# Minibinder variants against an Alicyclobacillus flagellar operon protein

The target was a flagellar operon protein of the TIGR03826 family from Alicyclobacillus.

Target sequence: MPFANCRRCGRLFNRVGRDICPACVAEEERAFIKVRDHLRQHPNVTITELAEATGVDAGIILEMIRDGRLVVRGYPNMFYPCERCGQPVQQGRYCARCADELSQELRRASQTLSDRVRGTRGHGYFISGQGTGQGPNE

Starting binder: SENLSPEELEEEKERRLERLERARRNMQRYLKRRARRARGSPGWKKRYRAKDRFFDRQFKRAERKIRAL

Predicted starting complex, target first:
């Protein structure tokens, strides 16, 4: 059962945790180190300049930021587009305005769904760990 | 640079422009892949176009900086 296809390269590998193979994990780690080190030495770069300087695709750099591996908060030119409106942000997936709008939309949709389809598990929000305080990496 | 010849400077600019163009193409492929995966969700085309314009502006600025060296 532990065999899976690597999501990045497609090779079959013995999956122990990640959904990418050890070779792709190693490539990601090397890319991350280059990106992190260059950003520290050149704090004023944009994501595009960082990609040019390191040879690491800007899309991969974006994934590092969104995965939380690369923290860009505090770097003056490390902006990327809000997932909803495309305005520049420096952390998270959404600018403050879009995050607020999405929160309001989710609250309204949740109440509408509750009013129309009343069920114990129909909410999709029943996450047993939500109130326990456990960290995901624990 | 303090001691690059004009020829050496132009070679460095060309190397950097080549890397920038590769990065631009790779970002375009990345954005197209994500847009394809997002098909069916409302507003996916608008999100793709916004990201594309954002990075196109960044790549153009980076190009100008390299050419101004």
């Amino acid at each position: 059962m532990p065999f899976a296809n690597c999501r990045r390269c497609g090779r079959l590998f013995n999956r122990v945790g990640r959904d990418i193979c050890p070779a792709c994990v190693a490539e990601e780690e090397r890319a991350f180190i280059k990106v992190r080190d260059h950003l520290r030495q050149h704090p004023n770069v944009t994501i595009t300049e960082l990609a040019e300087a390191t040879g690491v695709d800007a899309g991969i750099i974006l994934e590092m930021i969104r995965d939380g591996r690369l923290v860009v908060r505090g770097y003056p030119n490390m902006f990327y587009p809000c997932e909803r409106c495309g305005q520049p942000v420096q952390q998270g997936r959404y600018c403050a305005r879009c995050a607020d709008e999405l929160s309001q939309e989710l609250r309204r949709a949740s109440q509408t769904l509750s009013d129309r389809v009343r069920g114990t598990r129909g909410h999709g929000y029943f996450i047993s760990g939500q109130g326990t305080g456990q960290g995901p990496n624990e | 640079s303090e001691n690059l010849s004009p020829e050496e400077l132009e070679e460095e600019k060309e190397r950097r422009l080549e890397r920038l163009e590769r990065a631009r193409r790779n970002m375009q492929r990345y954005l197209k892949r994500r847009a394809r995966r997002a098909r069916g969700s409302p507003g996916w085309k608008k999100r793709y176009r916004a990201k594309d314009r954002f990075f196109d502006r960044q790549f153009k600025r980076a190009e100008r900086k390299i050419r101004a060296l």

All structures and outcomes here are model predictions, and none was tested experimentally.

## Helix 2 and the target's strand region

Due to R47Y/F55I, the predicted interaction was weaker than that of the starting design, the first incumbent. In the binder's helix 2, R47 had rested against target R84, and F55 against target L62 and P81. The variant could not be placed reliably, so its contacts were unknown.

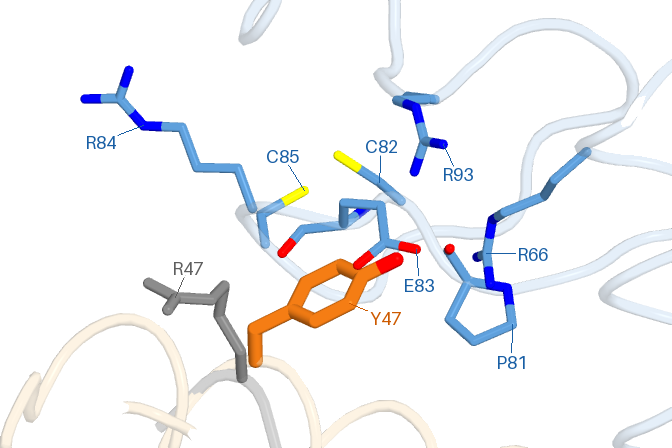
R47Y overlaid on the incumbent's pose near target E83, R84 and C85, with the old side chain gray, the new one orange and target residues blue. Dashes in these pictures mark polar contacts in a single prediction; only those that persist from model to model count as bonds in the text.

According to the prediction, A23F/N26Q/K51Y/Q58E bound worse than the incumbent. Binder A23 had grazed target A51, N26 had hydrogen-bonded to target D57, K51 had lain against target P81 and E83, and Q58 had hydrogen-bonded to target T48. No dependable pose emerged to separate the effects.

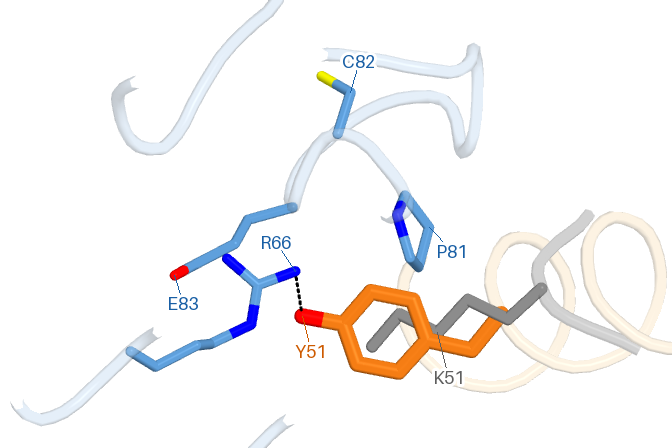
K51Y beside target R66, P81, C82 and E83.

With A50S/Q58I in place, the binder was predicted to underperform the incumbent. Its pose was uncertain, but binder A50 had lacked steady contacts, whereas isoleucine could not reproduce the side-chain hydrogen bonding of Q58 to target T48, making Q58I the likelier cause.

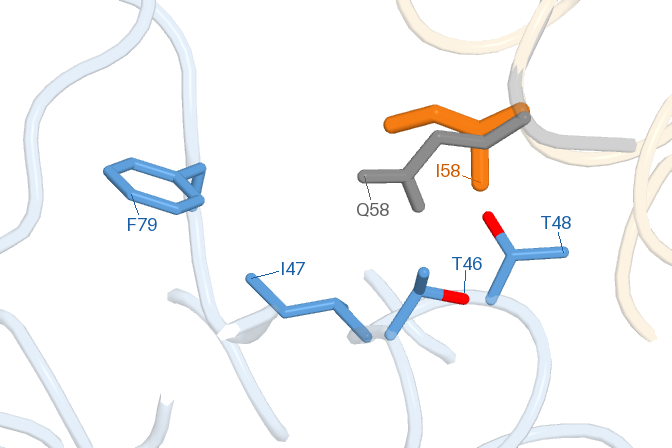
Q58I overlaid on the incumbent's pose near target T46, I47, T48 and F79.

Taken as a pair, R47D/F55I was predicted to disfavor binding, again without a reliable pose. Aspartate might have complemented target R84, but both variants that replaced binder R47 and put isoleucine at 55 had now lost. The shorter, branched side chain may have reached target L62 and P81 poorly.

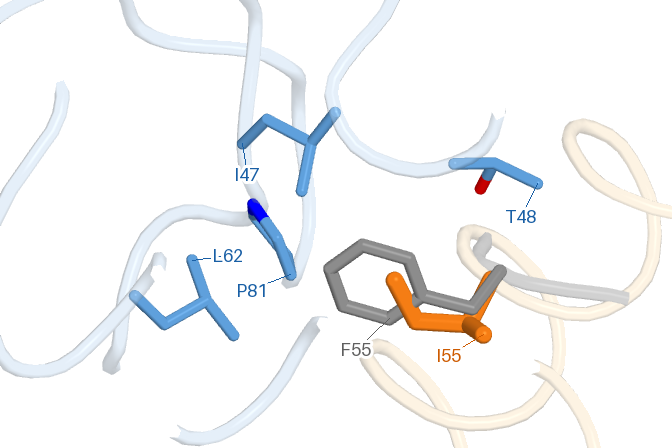
F55I overlaid on the incumbent's pose near target I47, L62 and P81.

Relative to the incumbent, R53A/F55W was predicted to bind far better, and it became the new incumbent. Binder position 53 had no steady contact before or after. W55 kept target L62 and P81 and added I47 and Y80, suggesting that the larger ring filled this hydrophobic patch more fully. Binder R61 also gained a hydrogen bond to the backbone of target N44.

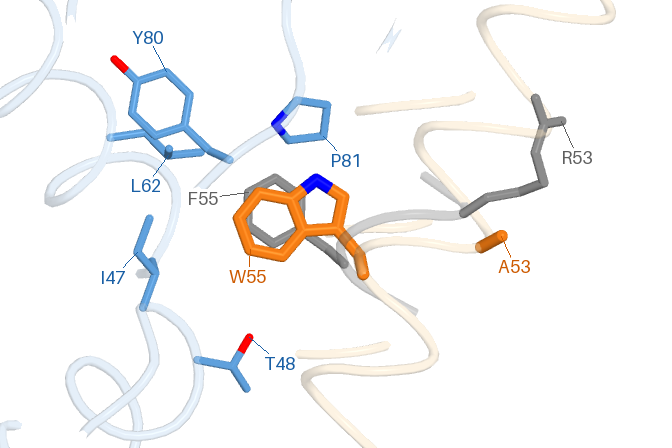
F55W and R53A, with target I47, L62, Y80 and P81.

With R37N/W55L introduced, predicted affinity fell sharply and the pose became uncertain. Binder R37 had made no steady contact, so the likelier cause was leucine's inability to span target I47, L62, Y80 and P81 as tryptophan had.

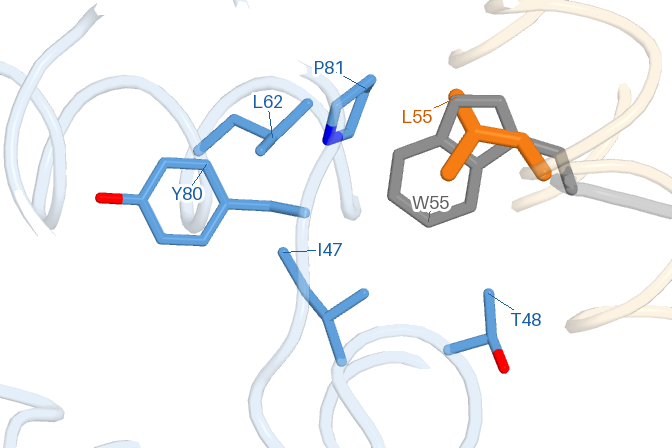
W55L beside target I47, L62, Y80 and P81.

## Polar side chains on both helices

Due to R19Q/R47L, the modelled interaction was severely undermined. In helix 1, binder R19 had formed a salt bridge and a backbone hydrogen bond with target E52, while R47 had lain against target R84. Glutamine removed the charge pairing, but with no trustworthy pose, neither mutation could be singled out.

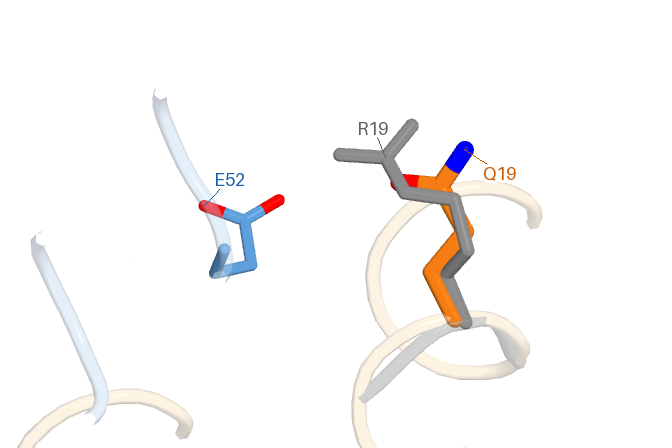
R19Q overlaid on the incumbent's pose beside target E52.

According to the prediction, Y30H/K65M bound much worse than the incumbent. Binder Y30 had touched N137 in the target's tail, and K65 had formed a salt bridge with target E49. Methionine could not keep that pairing, which may have contributed, although the variant's placement was unresolved.

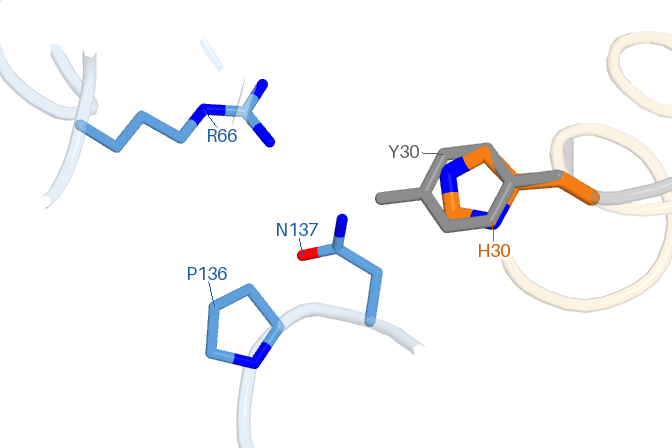
Y30H overlaid on the incumbent's pose near target R66, P136 and N137.

With Q58I/R61Q in place, the binder was predicted to fall far short of the incumbent and had no settled pose. Binder Q58 had hydrogen-bonded to target T48 and to the backbone of I47, T48 and F79. Binder R61 had bonded to the backbone of target N44 and paired with E49. This second loss involving Q58I suggested that those backbone groups needed a polar partner.

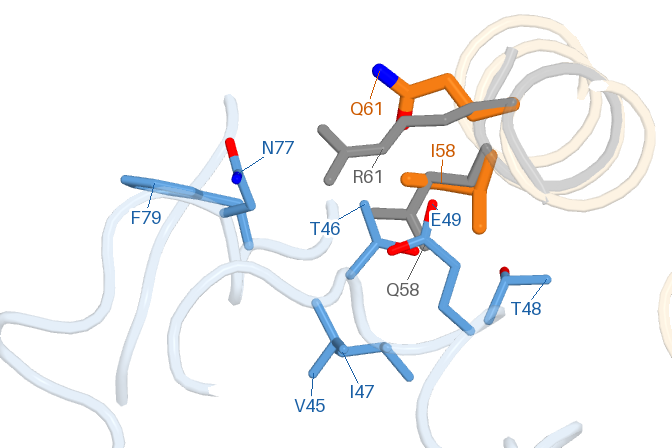
Q58I and R61Q overlaid on the incumbent's pose near target T46, I47, T48, E49 and F79.

## Packing around target A51 and P81

Taken together, E18A/A23L/K51F/D52K was predicted to favor binding and became the incumbent. Binder positions 18 and 52 had no steady contacts in either design. L23 reached target A51, E52 and D57, which alanine had not held, and F51 extended the lysine's contacts with target P81 and E83 to C82 and G86. This added packing plausibly outweighed the loss of contact between binder W55 and target Y80.

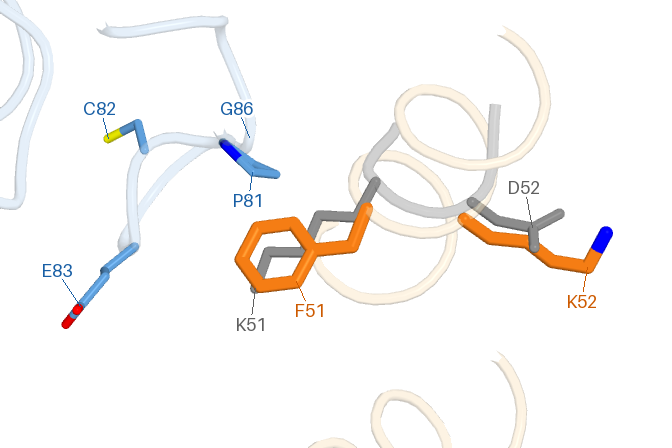
K51F and D52K, with target P81, C82, E83 and G86.

Relative to the incumbent, L23P/I66V was predicted to bind far worse. Binder P23 only brushed target D57, giving up leucine's packing, and proline may also have distorted helix 1. The shorter V66 nearly lost target E52. Binder W55 regained target Y80, evidently without compensating.

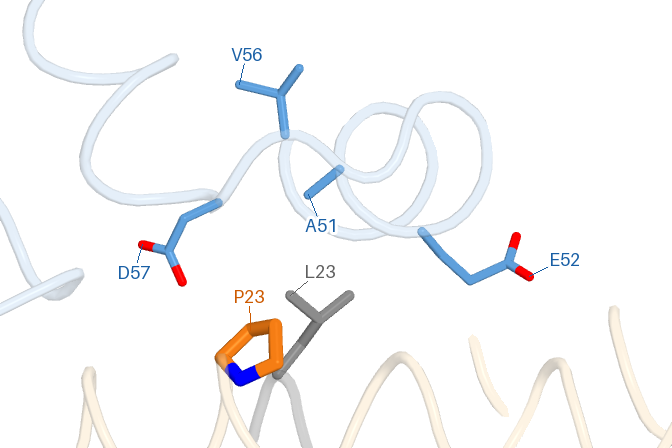
L23P beside target A51, E52 and D57.

With E11R/A18K/F51G/W55F introduced, predicted affinity held about steady, and the incumbent was retained. Binder positions 11 and 18 stayed off the interface. G51 lost nearly all the ring's packing, while F55 covered target I47, L62, Y80 and P81. Binder Y30 gained contacts with target G59 and E63, including a hydrogen bond to E63, but R61 lost target N44 and I66 lost target E52. These changes may have offset one another; neither F51 nor W55 was indispensable in this combination.

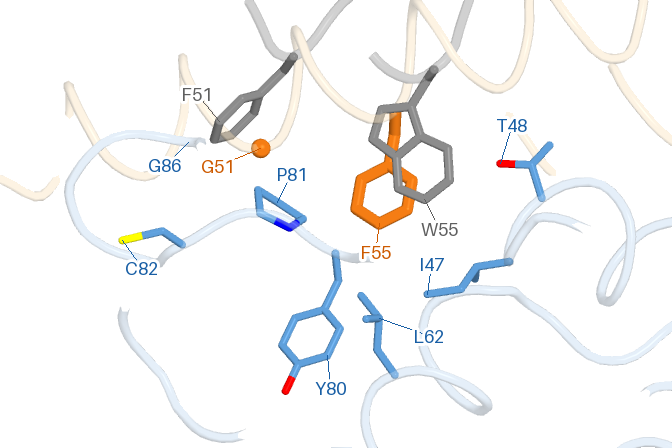
W55F and F51G, with target I47, L62, Y80, P81, C82 and G86.

## Helix 2 along target T48 to E52

Due to R61Q/A62N, the predicted interaction was reinforced, and this variant became the incumbent. Binder Q61 gave up the arginine's contacts, including the salt bridge to target E49. However, N62 hydrogen-bonded to the backbone of target T48 and packed against E49, both of which alanine had only skimmed. Binder Q58 rearranged its hydrogen bonds around target I47 and T48, W55 traded target L62 for T48, and R19 lost its salt bridge to target E52. A closer polar fit around T48 may explain the gain, which also pointed to Q58I as the problem in Q58I/R61Q.

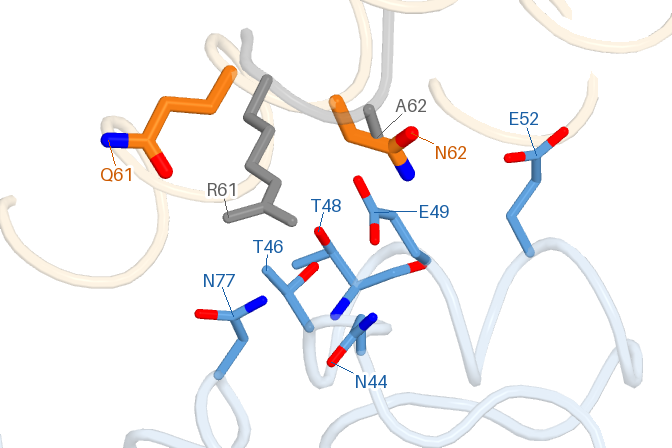
R61Q and A62N beside target N44, T46, T48 and E49.

According to the prediction, F59V/K65G bound far worse than the incumbent. Binder V59 scarcely reached target T48, where phenylalanine had packed. G65 lost the salt bridge to target E49, and glycine may have loosened helix 2. Binder L23 shifted from target D57 toward T48 and R19 recovered its salt bridge, apparently to little benefit.

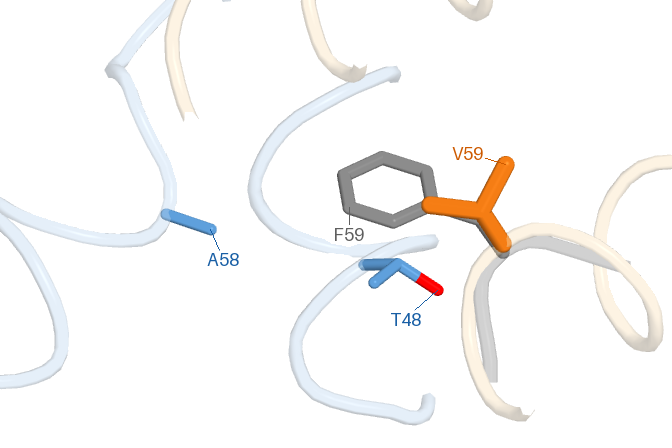
F59V beside target T48 and A58.

With L20Y/I66Y in place, the binder was predicted to underperform the incumbent. Binder Y20 lost leucine's marginal contacts with target T48 and E52, while Y66 packed against and hydrogen-bonded to E52, which isoleucine had only grazed. Elsewhere, binder R16 stopped packing on target E52, and F51 exchanged target C82 and G86 for L62. With other contacts gained as well, no clear cause emerged.

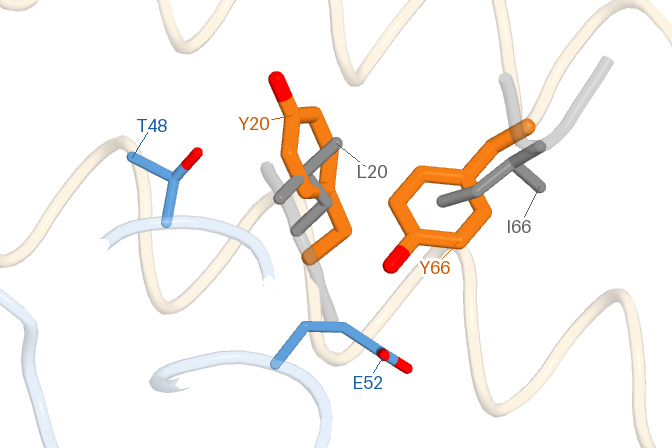
I66Y and L20Y beside target T48 and E52.

## Contacts with target E52, E63 and the strands

Taken as a pair, R19Y/F54Q was predicted to disfavor binding. Binder Y19 still packed on target E52 but moved its hydrogen bond to the backbone of target G55. F54 had covered target F79, Y80, P81 and P88, whereas Q54 retained only P81. Losing this aromatic packing was the likelier cause, despite new salt bridges from binder R34 to target E63 and E83.

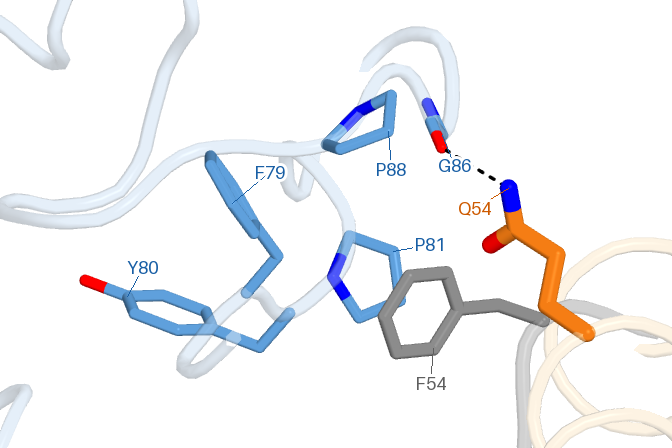
F54Q beside target F79, Y80, P81 and P88.

Relative to the incumbent, R16H/R34Y/F51V/I66H was predicted to bind worse. Binder H16 lost the salt bridge to target E52, and V51 kept only target P81. Y34 replaced a like-charge approach to target R66 with a hydrogen bond to the backbone of target E83, and H66 bonded to target E52. Because glycine at 51 had been tolerated in another combination, the lost salt bridge may have mattered more than the smaller side chain.

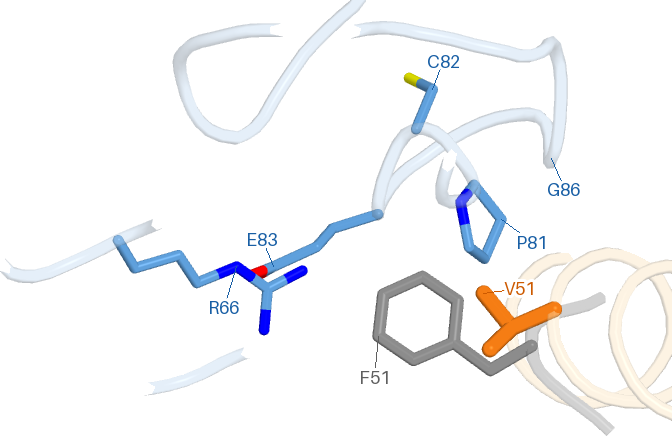
F51V beside target P81, C82, E83 and G86.

With Y30R/N62T introduced, predicted affinity was about unchanged, and the incumbent stayed. Binder R30 kept target G59, lost L62 and replaced tyrosine's hydrogen bond to E63 with a salt bridge. Binder T62, like asparagine, hydrogen-bonded to target T48 and packed on E49. Both mutations thus seemed to preserve the main polar contacts.

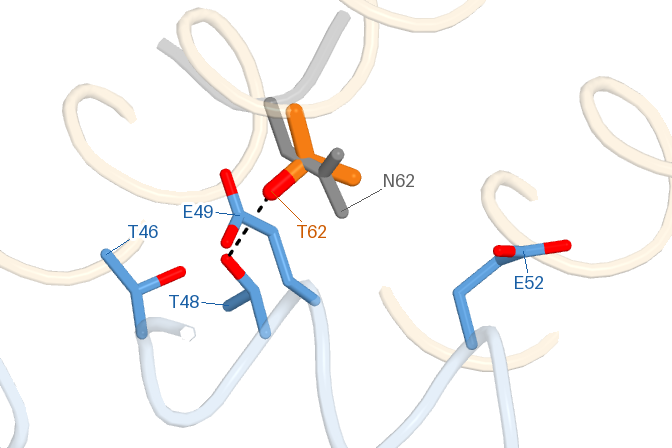
N62T beside target T46, T48, E49 and E52.

## What the target wants from a binder

The best design carried E18A/A23L/K51F/D52K/R53A/F55W/R61Q/A62N and was predicted to bind far better than the starting design, with a confidently modelled interface.

Final binder: SENLSPEELEEEKERRLARLERLRRNMQRYLKRRARRARGSPGWKKRYRAFKAFWDRQFKQNERKIRAL

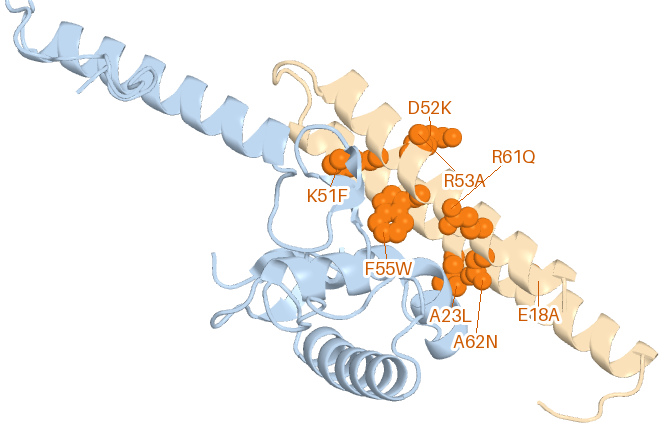
The final complex, with the target pale blue, the binder pale orange and side chains that differ from the start as orange spheres.

Because mutations were always combined, preferences at single positions remain inferences. The predictions favored aromatic side chains on binder helix 2: F54 over target F79, Y80, P81 and P88, tryptophan or in some settings phenylalanine at 55 against target I47 and P81, and F59 on target T48. Binder F51 added packing but seemed less essential, while L23 supplied packing from helix 1 around target A51.

They also favored hydrogen bonding around target T48, from glutamine at binder position 58 and asparagine or threonine at 62. Binder R16 and K65 suited the acidic target E52 and E49, and tyrosine or arginine at 30 suited target E63, whereas R61 could be given up alongside A62N.

The predictions argued against aliphatic residues at binder position 55, isoleucine or glutamate at 58, smaller side chains at 54 and 59, proline at 23, and loss of the positive charge at 16 or 65. Every variant that replaced binder R19 or R47 also fared worse, and new hydrogen bonds from position 66 to target E52 did not rescue the variants carrying them.